The starting design is a nanobody that sits against an Smr domain-containing protein from a Legionellales bacterium, touching it with all three CDR loops. No binder here has been made or assayed; every structure and outcome is computed.

Target sequence, possibly one domain of the protein: MNYEYEETVGNNETFNVRKPGVTQNQMRHLKQSKNHHIIDLHGLKFTEAKLALDQAISGKFKILKIIHGKGYHSEDMKPVLKNMVFHDLSDHPKVIAFCSAKPNDGGVGATYVLLKGGS

Starting nanobody: DVQLVESGGGLVQAGGSLRVSCAASGRIFSRYAMGWFRQAPGKEREFVAAITRSYETPYYADSVKGRFTISRDSAKNTVYLQMNSLKPEDTAVYYCAAGRAVASLDSDDQENVKYWGQGTQVTVSS

In silico complex, binder last:
């Protein structure tokens, strides 16, 4: 694994990241969207999950829902996939905003993503 | 030892240019997004610019876009802010910041900042 997890996200941590230039209305629309393209990472090995995330970000859909889990079933209760998702979304130039899913839609185990060039 | 050290502030005439620098430990530099905030007297601290760790994607506040350029130098673990076409309203203390994510200048953005520098004064005279 090439990832350093010195700043590991919490199992119950809520994401709410709006990168510069993104309006509050765009963020509200992302949080309330019903039209996510769903990417389910659970059950994948770390390298497979990272490739799937990269492919989704490079794809045609601009509003994603990434299912990654909370990490309670992994070794040492570490949220390995959740942490990878946070750091990759934070750094990726096509990602303009992301937030945790609504409680009834996966909660902190899933992330809504808004990509640049969204429709 | 986790430290951000700003330098390069000073007095400059309107229309002039100035470059401020932020030297970081290698641990901070390699693991965090880095950026600049500023605070004018009597005003809230506001976002100026940031750059991501791996992709080096720059972000700017609307008030500085087109005039300021943020960059990274991995050999020196340093982030630069090149400030061109300076205006009196750019007068402020400029703070280097490091955090897990680049975010806009609301209260949530400041919660993501893990490290602050001491600041460097930039004064733009008319």
């Amino acid at each position: 694994m090439n990832y350093e997890y010195e700043e590991t996200v919490g199992n119950n941590e809520t994401f709410n990241v709006r990168k510069p230039g993104v309006t509050q209305n765009q963020m509200r629309h992302l949080k309330q969207s019903k039209n996510h393209h769903i990417i389910d990472l659970h059950g994948l090995k770390f390298t497979e999950a990272k490739l799937a995330l990269d492919q989704a970000i490079s794809g045609k859909f601009k509003i994603l829902k990434i299912i990654h889990g909370k990490g309670y079933h992994s070794e040492d209760m570490k949220p390995v996939l959740k942490n990878m998702v946070f750091h990759d979304l934070s750094d990726h130039p096509k990602v303009i905003a992301f937030c945790s899913a609504k409680p009834n839609d996966g909660g902190v185990g899933a992330t809504y993503v808004l990509l640049k060039g969204g429709s | 030892d986790v430290q951000l050290v700003e330098s390069g502030g000073g007095l400059v005439q309107a229309g002039g240019s100035l470059r401020v620098s932020c030297a970081a430990s290698g641990r901070i530099f390699s693991r965090y997004a880095m950026g600049w905030f500023r605070q004018a007297p009597g005003k809230e601290r506001e976002f100026v610019a940031a750059i991501t760790r791996s992709y080096e994607t720059p972000y700017y506040a609307d008030s500085v876009k087109g005039r300021f350029t943020i960059s990274r130098d991995s050999a020196k673990n340093t982030v630069y802010l090149q400030m061109n076409s300076l205006k009196p309203e750019d007068t402020a203390v400029y703070y280097c910041a490091a955090g897990r994510a680049v975010a806009s200048l609301d209260s949530d953005d400041q919660e993501n900042v893990k490290y602050w520098g001491q600041g460097t004064q930039v004064t733009v005279s008319s």

Numbering is sequential along each chain. In CDR1, R31 and Y32 meet target E6 and E7. CDR2 gathers around target D91, at the end of a helix, hydrogen-bonding to it through the backbone of R53, S54 and Y55. In CDR3, R100 and D106 form salt bridges with target E13 and R18, respectively. Binder F47, Y59 and V102 rest against target P20.

## Trial 1: CDR1 and CDR3

Y32W + R100L + D106E + D108Y likely disfavors complex formation strongly. The variant has no reliable pose. R100L removes the charge that pairs with target E13, Y32W alters a hydrogen-bonding partner of E7, and D106E lengthens the acid facing R18, while D108 has no stable contact to lose. The blame cannot be divided among them.

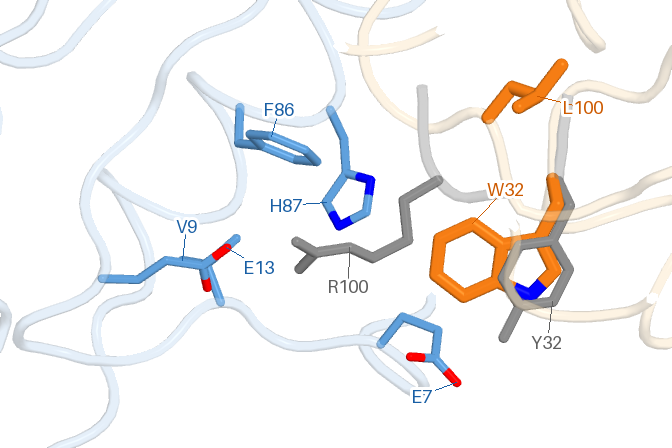
R100L and Y32W laid onto the earlier pose near target E7, E13 and F86, with old side chains gray, new ones orange and target residues blue. Only one of the repeated predictions is pictured each time, with dashes for its possible hydrogen bonds; some don't hold up in repeat predictions, and the text doesn't count them.

## Trial 2: Position 103

Predicted affinity after A103Y is greatly reduced. The small CDR3 alanine only grazes target R18 and P20, and the tyrosine variant finds no dependable placement. Perhaps the ring lacks room in this arrangement of the loops.

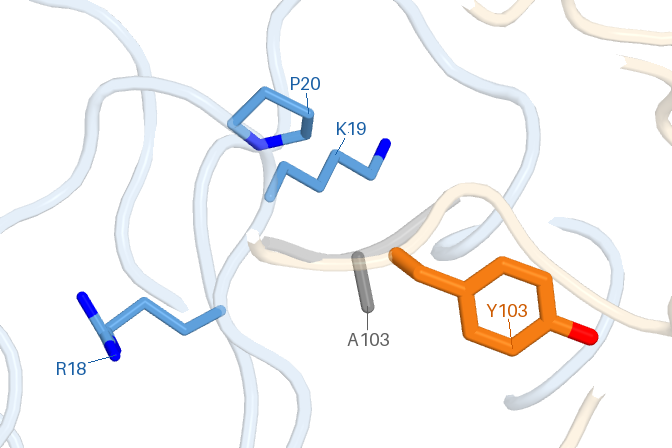
A103Y beside target R18, K19 and P20.

## Trial 3: Positions 32, 103 and 112

Checked in silico, Y32A + A103Y + N112K looks like an upgrade, and it becomes the incumbent, the best design so far. The nanobody shifts. Y103 lies against target K19 and S90 and hydrogen-bonds to S90, while K112 forms a new salt bridge with E13. A32 gives up the tyrosine's hold on E7, but binder R31 and R100 gain backbone hydrogen bonds to E6 and E7, respectively.

Since A103Y alone fares badly, one or both companions presumably allow a pose that accommodates the ring. A mutation's value depends on its context.

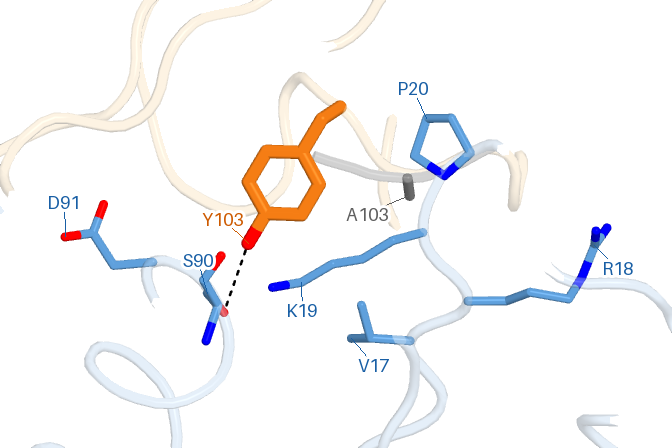
A103Y among target K19, P20, S90 and D91.

## Trial 4: Position 54

The binder with S54V is predicted to outbind the incumbent, and replaces it. The CDR2 serine hydrogen-bonds to target D91. Valine has no hydroxyl, but bonds to D91 through its backbone and adds close packing, which may explain the gain.

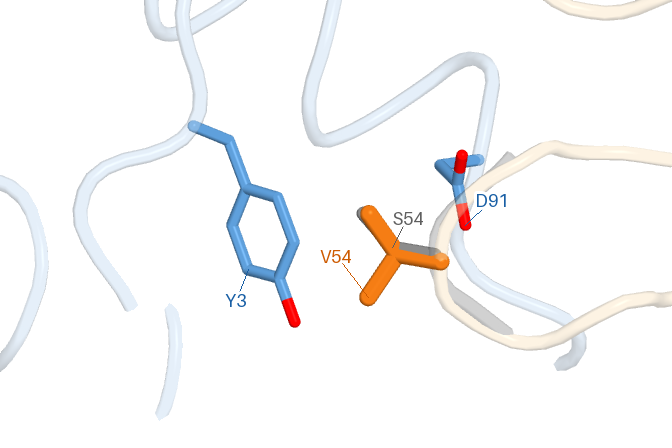
S54V near target Y3 and D91.

## Trial 5: Position 102

V102I likely favors complex formation and is carried forward. In the shifted pose, neither side chain at this CDR3 position touches the target consistently. Elsewhere, binder T57 gains a hydrogen bond to the D91 backbone and A101 meets V17, while a few contacts lapse, including that of F47 with P20. The effect is presumably indirect, and the contacts do not settle its cause.

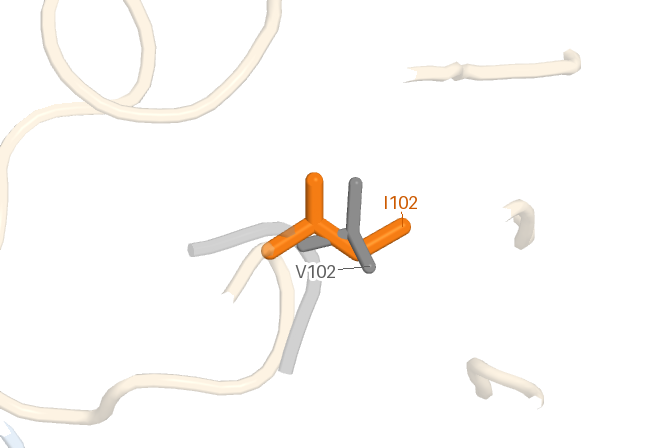
V102I, with no target residue close enough to be drawn.

## Trial 6: Position 55

Predicted affinity after Y55H is essentially unchanged, so tyrosine stays. Histidine preserves the backbone bond to target D91 and the packing against H92 and P93, and adds another hydrogen bond to D91. The smaller, more polar ring seems to do the same job.

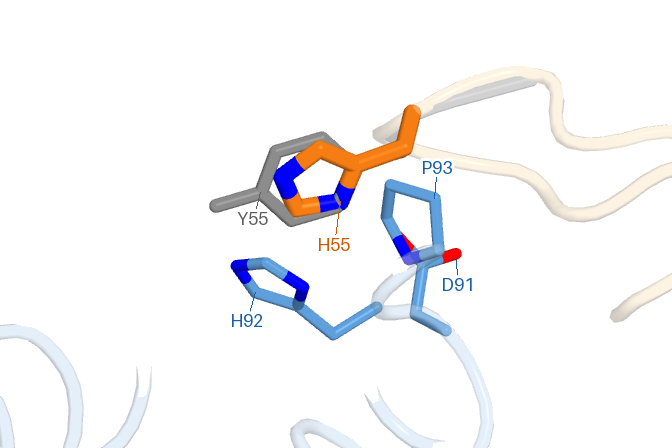
Y55H against target D91, H92 and P93.

## Trial 7: All three CDRs

In silico, R31K + T52S + Y59K + S104T looks like a major downgrade. No credible pose emerges. In the incumbent, R31 lies along target E4 to E6, T52 hydrogen-bonds to D91, Y59 contacts K19 and P20, and S104 only brushes the N16 to R18 strand. Y59K puts a positive charge beside target K19, a plausible but untested cause.

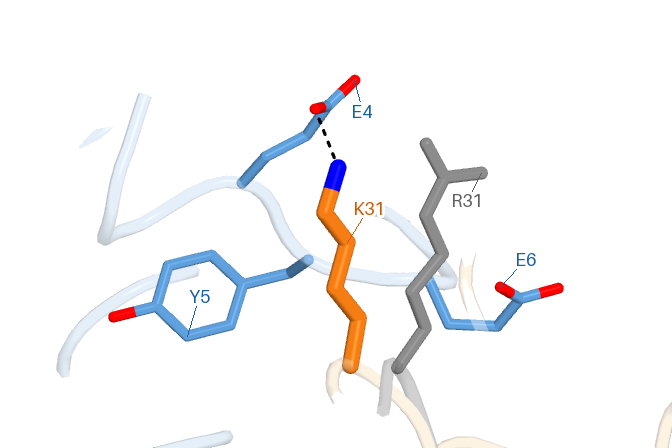
R31K beside target E4, Y5 and E6.

## Trial 8: Position 103

The binder with Y103G is expected to fall far short of the incumbent. Glycine loses the packing against target K19 and S90 and the hydrogen bond to the S90 backbone, leaving a faint touch on P20. This single change suggests that the tyrosine is now a main support of the interface, though glycine may also loosen CDR3.

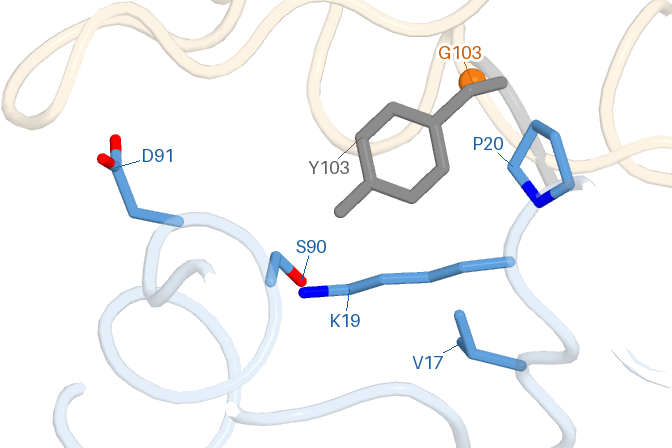
Y103G near target K19, P20 and S90.

## Trial 9: Position 106

D106W likely disfavors complex formation by a wide margin. Tryptophan spreads over target N16, V17, R18 and M27, but the salt bridge to R18 disappears, and neighboring binder L105 loses R18 and K19. Added surface apparently cannot make up for the charge pair and the disturbed packing.

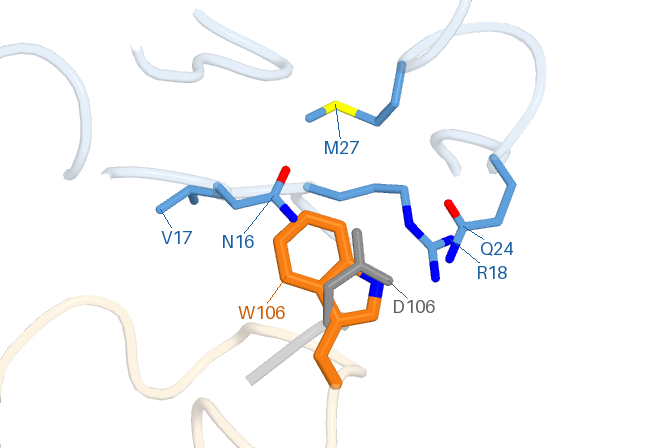
D106W against target N16, V17, R18 and M27.

## Trial 10: Position 106

Modelled affinity after D106I is sharply reduced. This smaller hydrophobic residue cannot pair with target R18 either, and no trustworthy pose is found. Together with the tryptophan result, this suggests that the aspartate's charge matters.

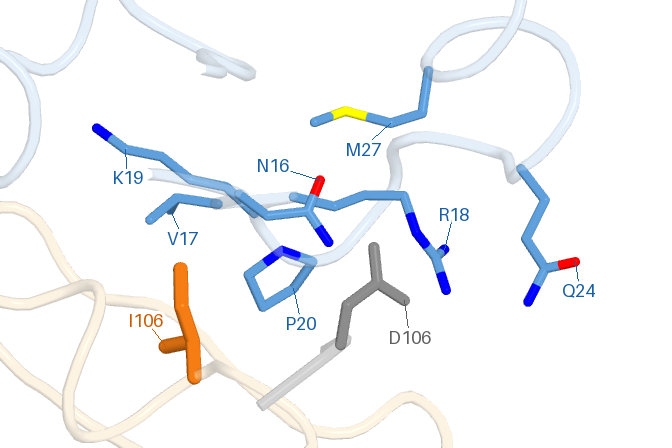
D106I laid onto the earlier pose near target V17, R18 and K19.

## Trial 11: All three CDRs

Evaluated by computation, R31I + T52S + T57D + S104E looks like a severe downgrade. The pose is again uncertain. R31I removes a positive charge beside target E4 and E6, and T57D places an acid where threonine bonds to the backbone of acidic D91. Either could hurt, but neither is separated from the changes at 52 and 104.

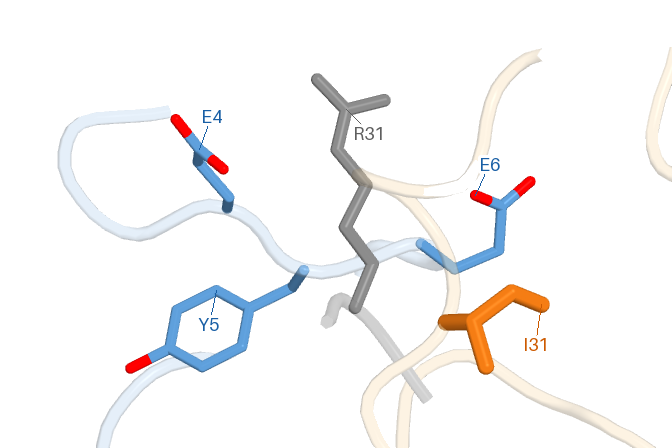
R31I laid onto the earlier pose beside target E4, Y5 and E6.

## Trial 12: CDR2 and CDR3

The binder with Y55L + Y59F + R100Y + Y103L is predicted to underperform the incumbent badly. It has no convincing pose. The mutations remove the ring lying against target H92 and P93, along with side chains that hydrogen-bond to K19 and S90 and form salt bridges with E7 and E13. Losing so many polar anchors together may be too costly.

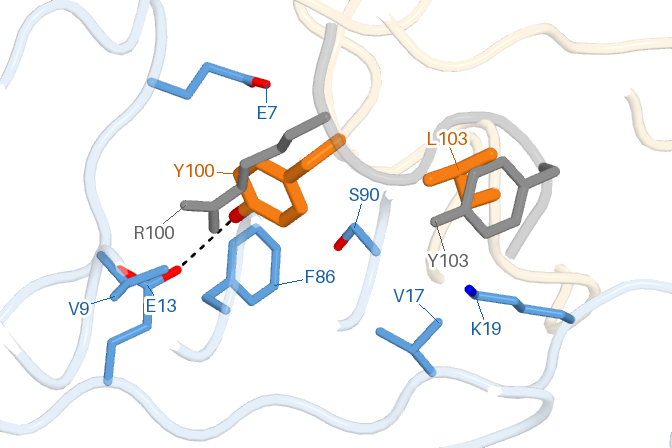
R100Y and Y103L near target E7, E13, K19, F86 and S90.

## Trial 13: Position 107

S107Q likely leaves complex formation about unaffected, and is not kept. Serine skims target N16, and the longer glutamine merely skims V17 as well, as befits a position at the rim of the interface.

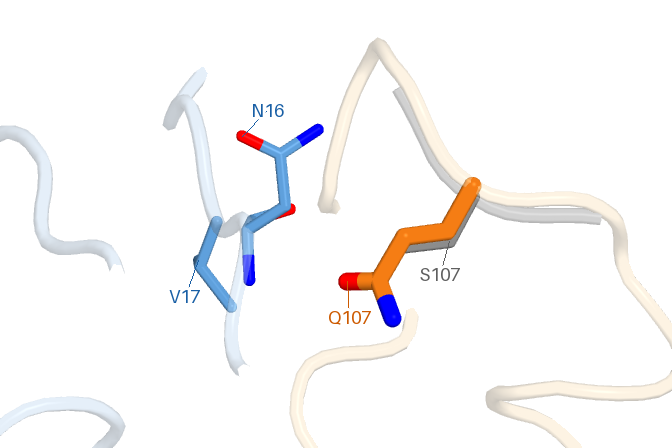
S107Q near target N16 and V17.

## Trial 14: Position 55

Computed affinity after Y55I is much reduced. Isoleucine still touches target D91, H92 and P93, yet the hydrogen bonds to D91 from binder positions 52 through 55 all vanish. Unlike tyrosine and histidine, isoleucine branches next to the backbone, which may distort the turn that holds the aspartate.

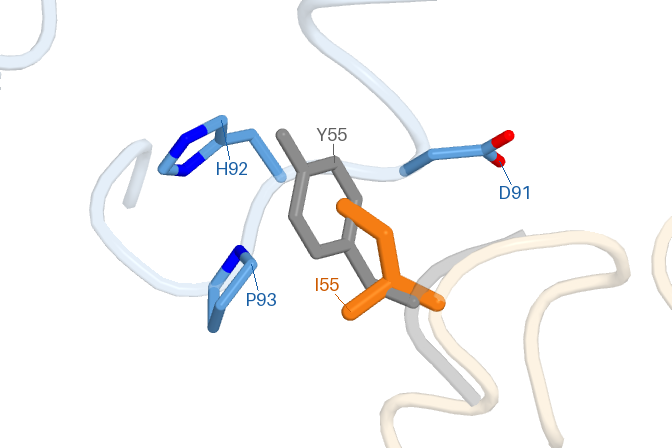
Y55I beside target D91, H92 and P93.

## Trial 15: CDR1 and CDR2

Checked in silico, S30R + A33M + Y55R + T57V looks like an improvement and becomes the incumbent. R55 retains the backbone bond to target D91 and adds a salt bridge to it. R30 leans on target Y5, M33 only grazes S90, and V57 keeps the P93 contact while losing threonine's hydrogen bond. The new charge pair suits this acidic site, but the credit belongs to the set.

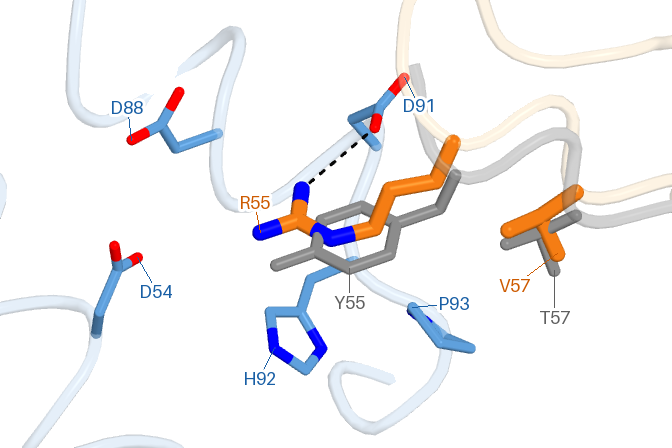
Y55R and T57V near target D88, D91, H92 and P93.

## Trial 16: Positions 30, 52 and 103

The binder with R30L + T52Y + Y103N is predicted to trail the incumbent by far. CDR1 gains contacts along target Y3 to E6, and Y52 hydrogen-bonds to the backbone of S90 and D91. However, binder residues 53 to 55 lose their backbone bonds to D91, and N103 keeps only P20 of the tyrosine's partners. These losses probably outweigh the gains.

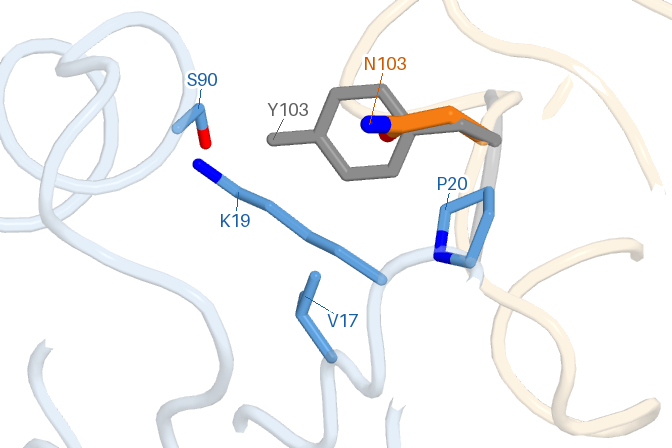
Y103N near target K19, P20 and S90.

## Trial 17: Positions 31, 55, 57 and 103

R31P + R55L + V57A + Y103E likely disfavors complex formation heavily. The pose shifts, and P31 loses arginine's hold on target Y5 to E7. L55 keeps the backbone bond to D91 but not the salt bridge, A57 still meets P93, and E103 trades K19, P20 and S90 for V17. Several anchors weaken together, so no single cause stands out.

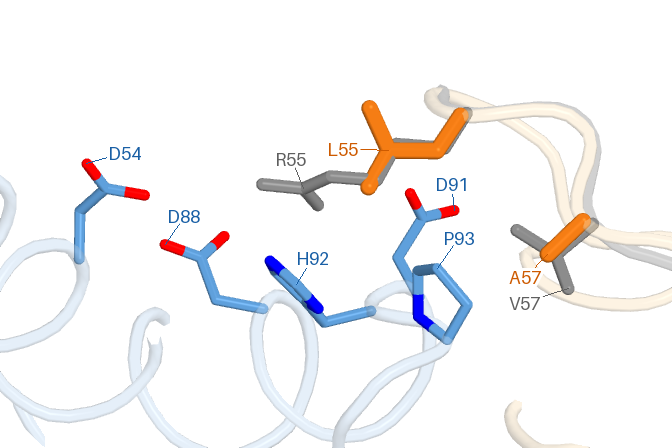
R55L and V57A near target D91, H92 and P93.

## The resulting design

The best design is that of trial 15, which carries S30R + Y32A + A33M + S54V + Y55R + T57V + V102I + A103Y + N112K. It is predicted to bind far better than the start, with a confidently modelled interface.

Final nanobody: DVQLVESGGGLVQAGGSLRVSCAASGRIFRRAMMGWFRQAPGKEREFVAAITRVREVPYYADSVKGRFTISRDSAKNTVYLQMNSLKPEDTAVYYCAAGRAIYSLDSDDQEKVKYWGQGTQVTVSS

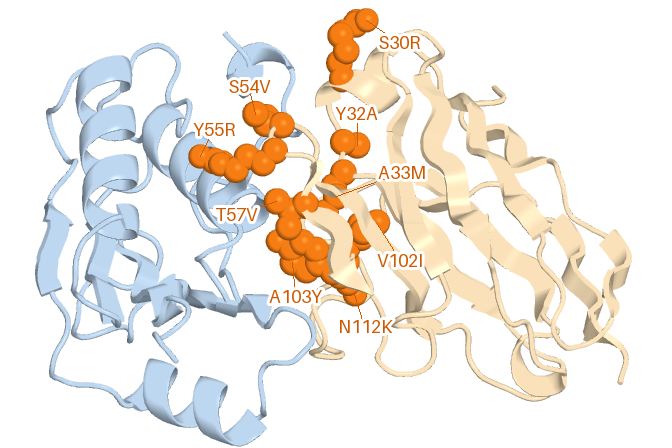
The whole final complex, with the target pale blue, the binder pale orange and side chains that differ from the start as orange spheres.

## What the target wants

The predictions favor a CDR2 turn that holds target D91 through binder T52 and the backbone of residues 53 to 55. Valine suits position 54. Position 55 accepts tyrosine, histidine or, alongside other mutations, arginine, whereas isoleucine is disfavored.

Along target N16 to P20, the models favor aspartate at binder 106 to pair with R18, and hydrophobic replacements are best avoided. They also favor tyrosine at 103, spanning K19, P20 and S90, although it helps only with the Y32A + N112K pair present. Binder Y59, S104 and L105 complete this patch.

Facing acidic target E7 and E13, the best model uses positive side chains at binder 31, 100 and 114, though none is varied alone. Overall, the predictions favor preserving these charge pairs and the hydrogen bonds around D91 over exchanging them for more contact surface.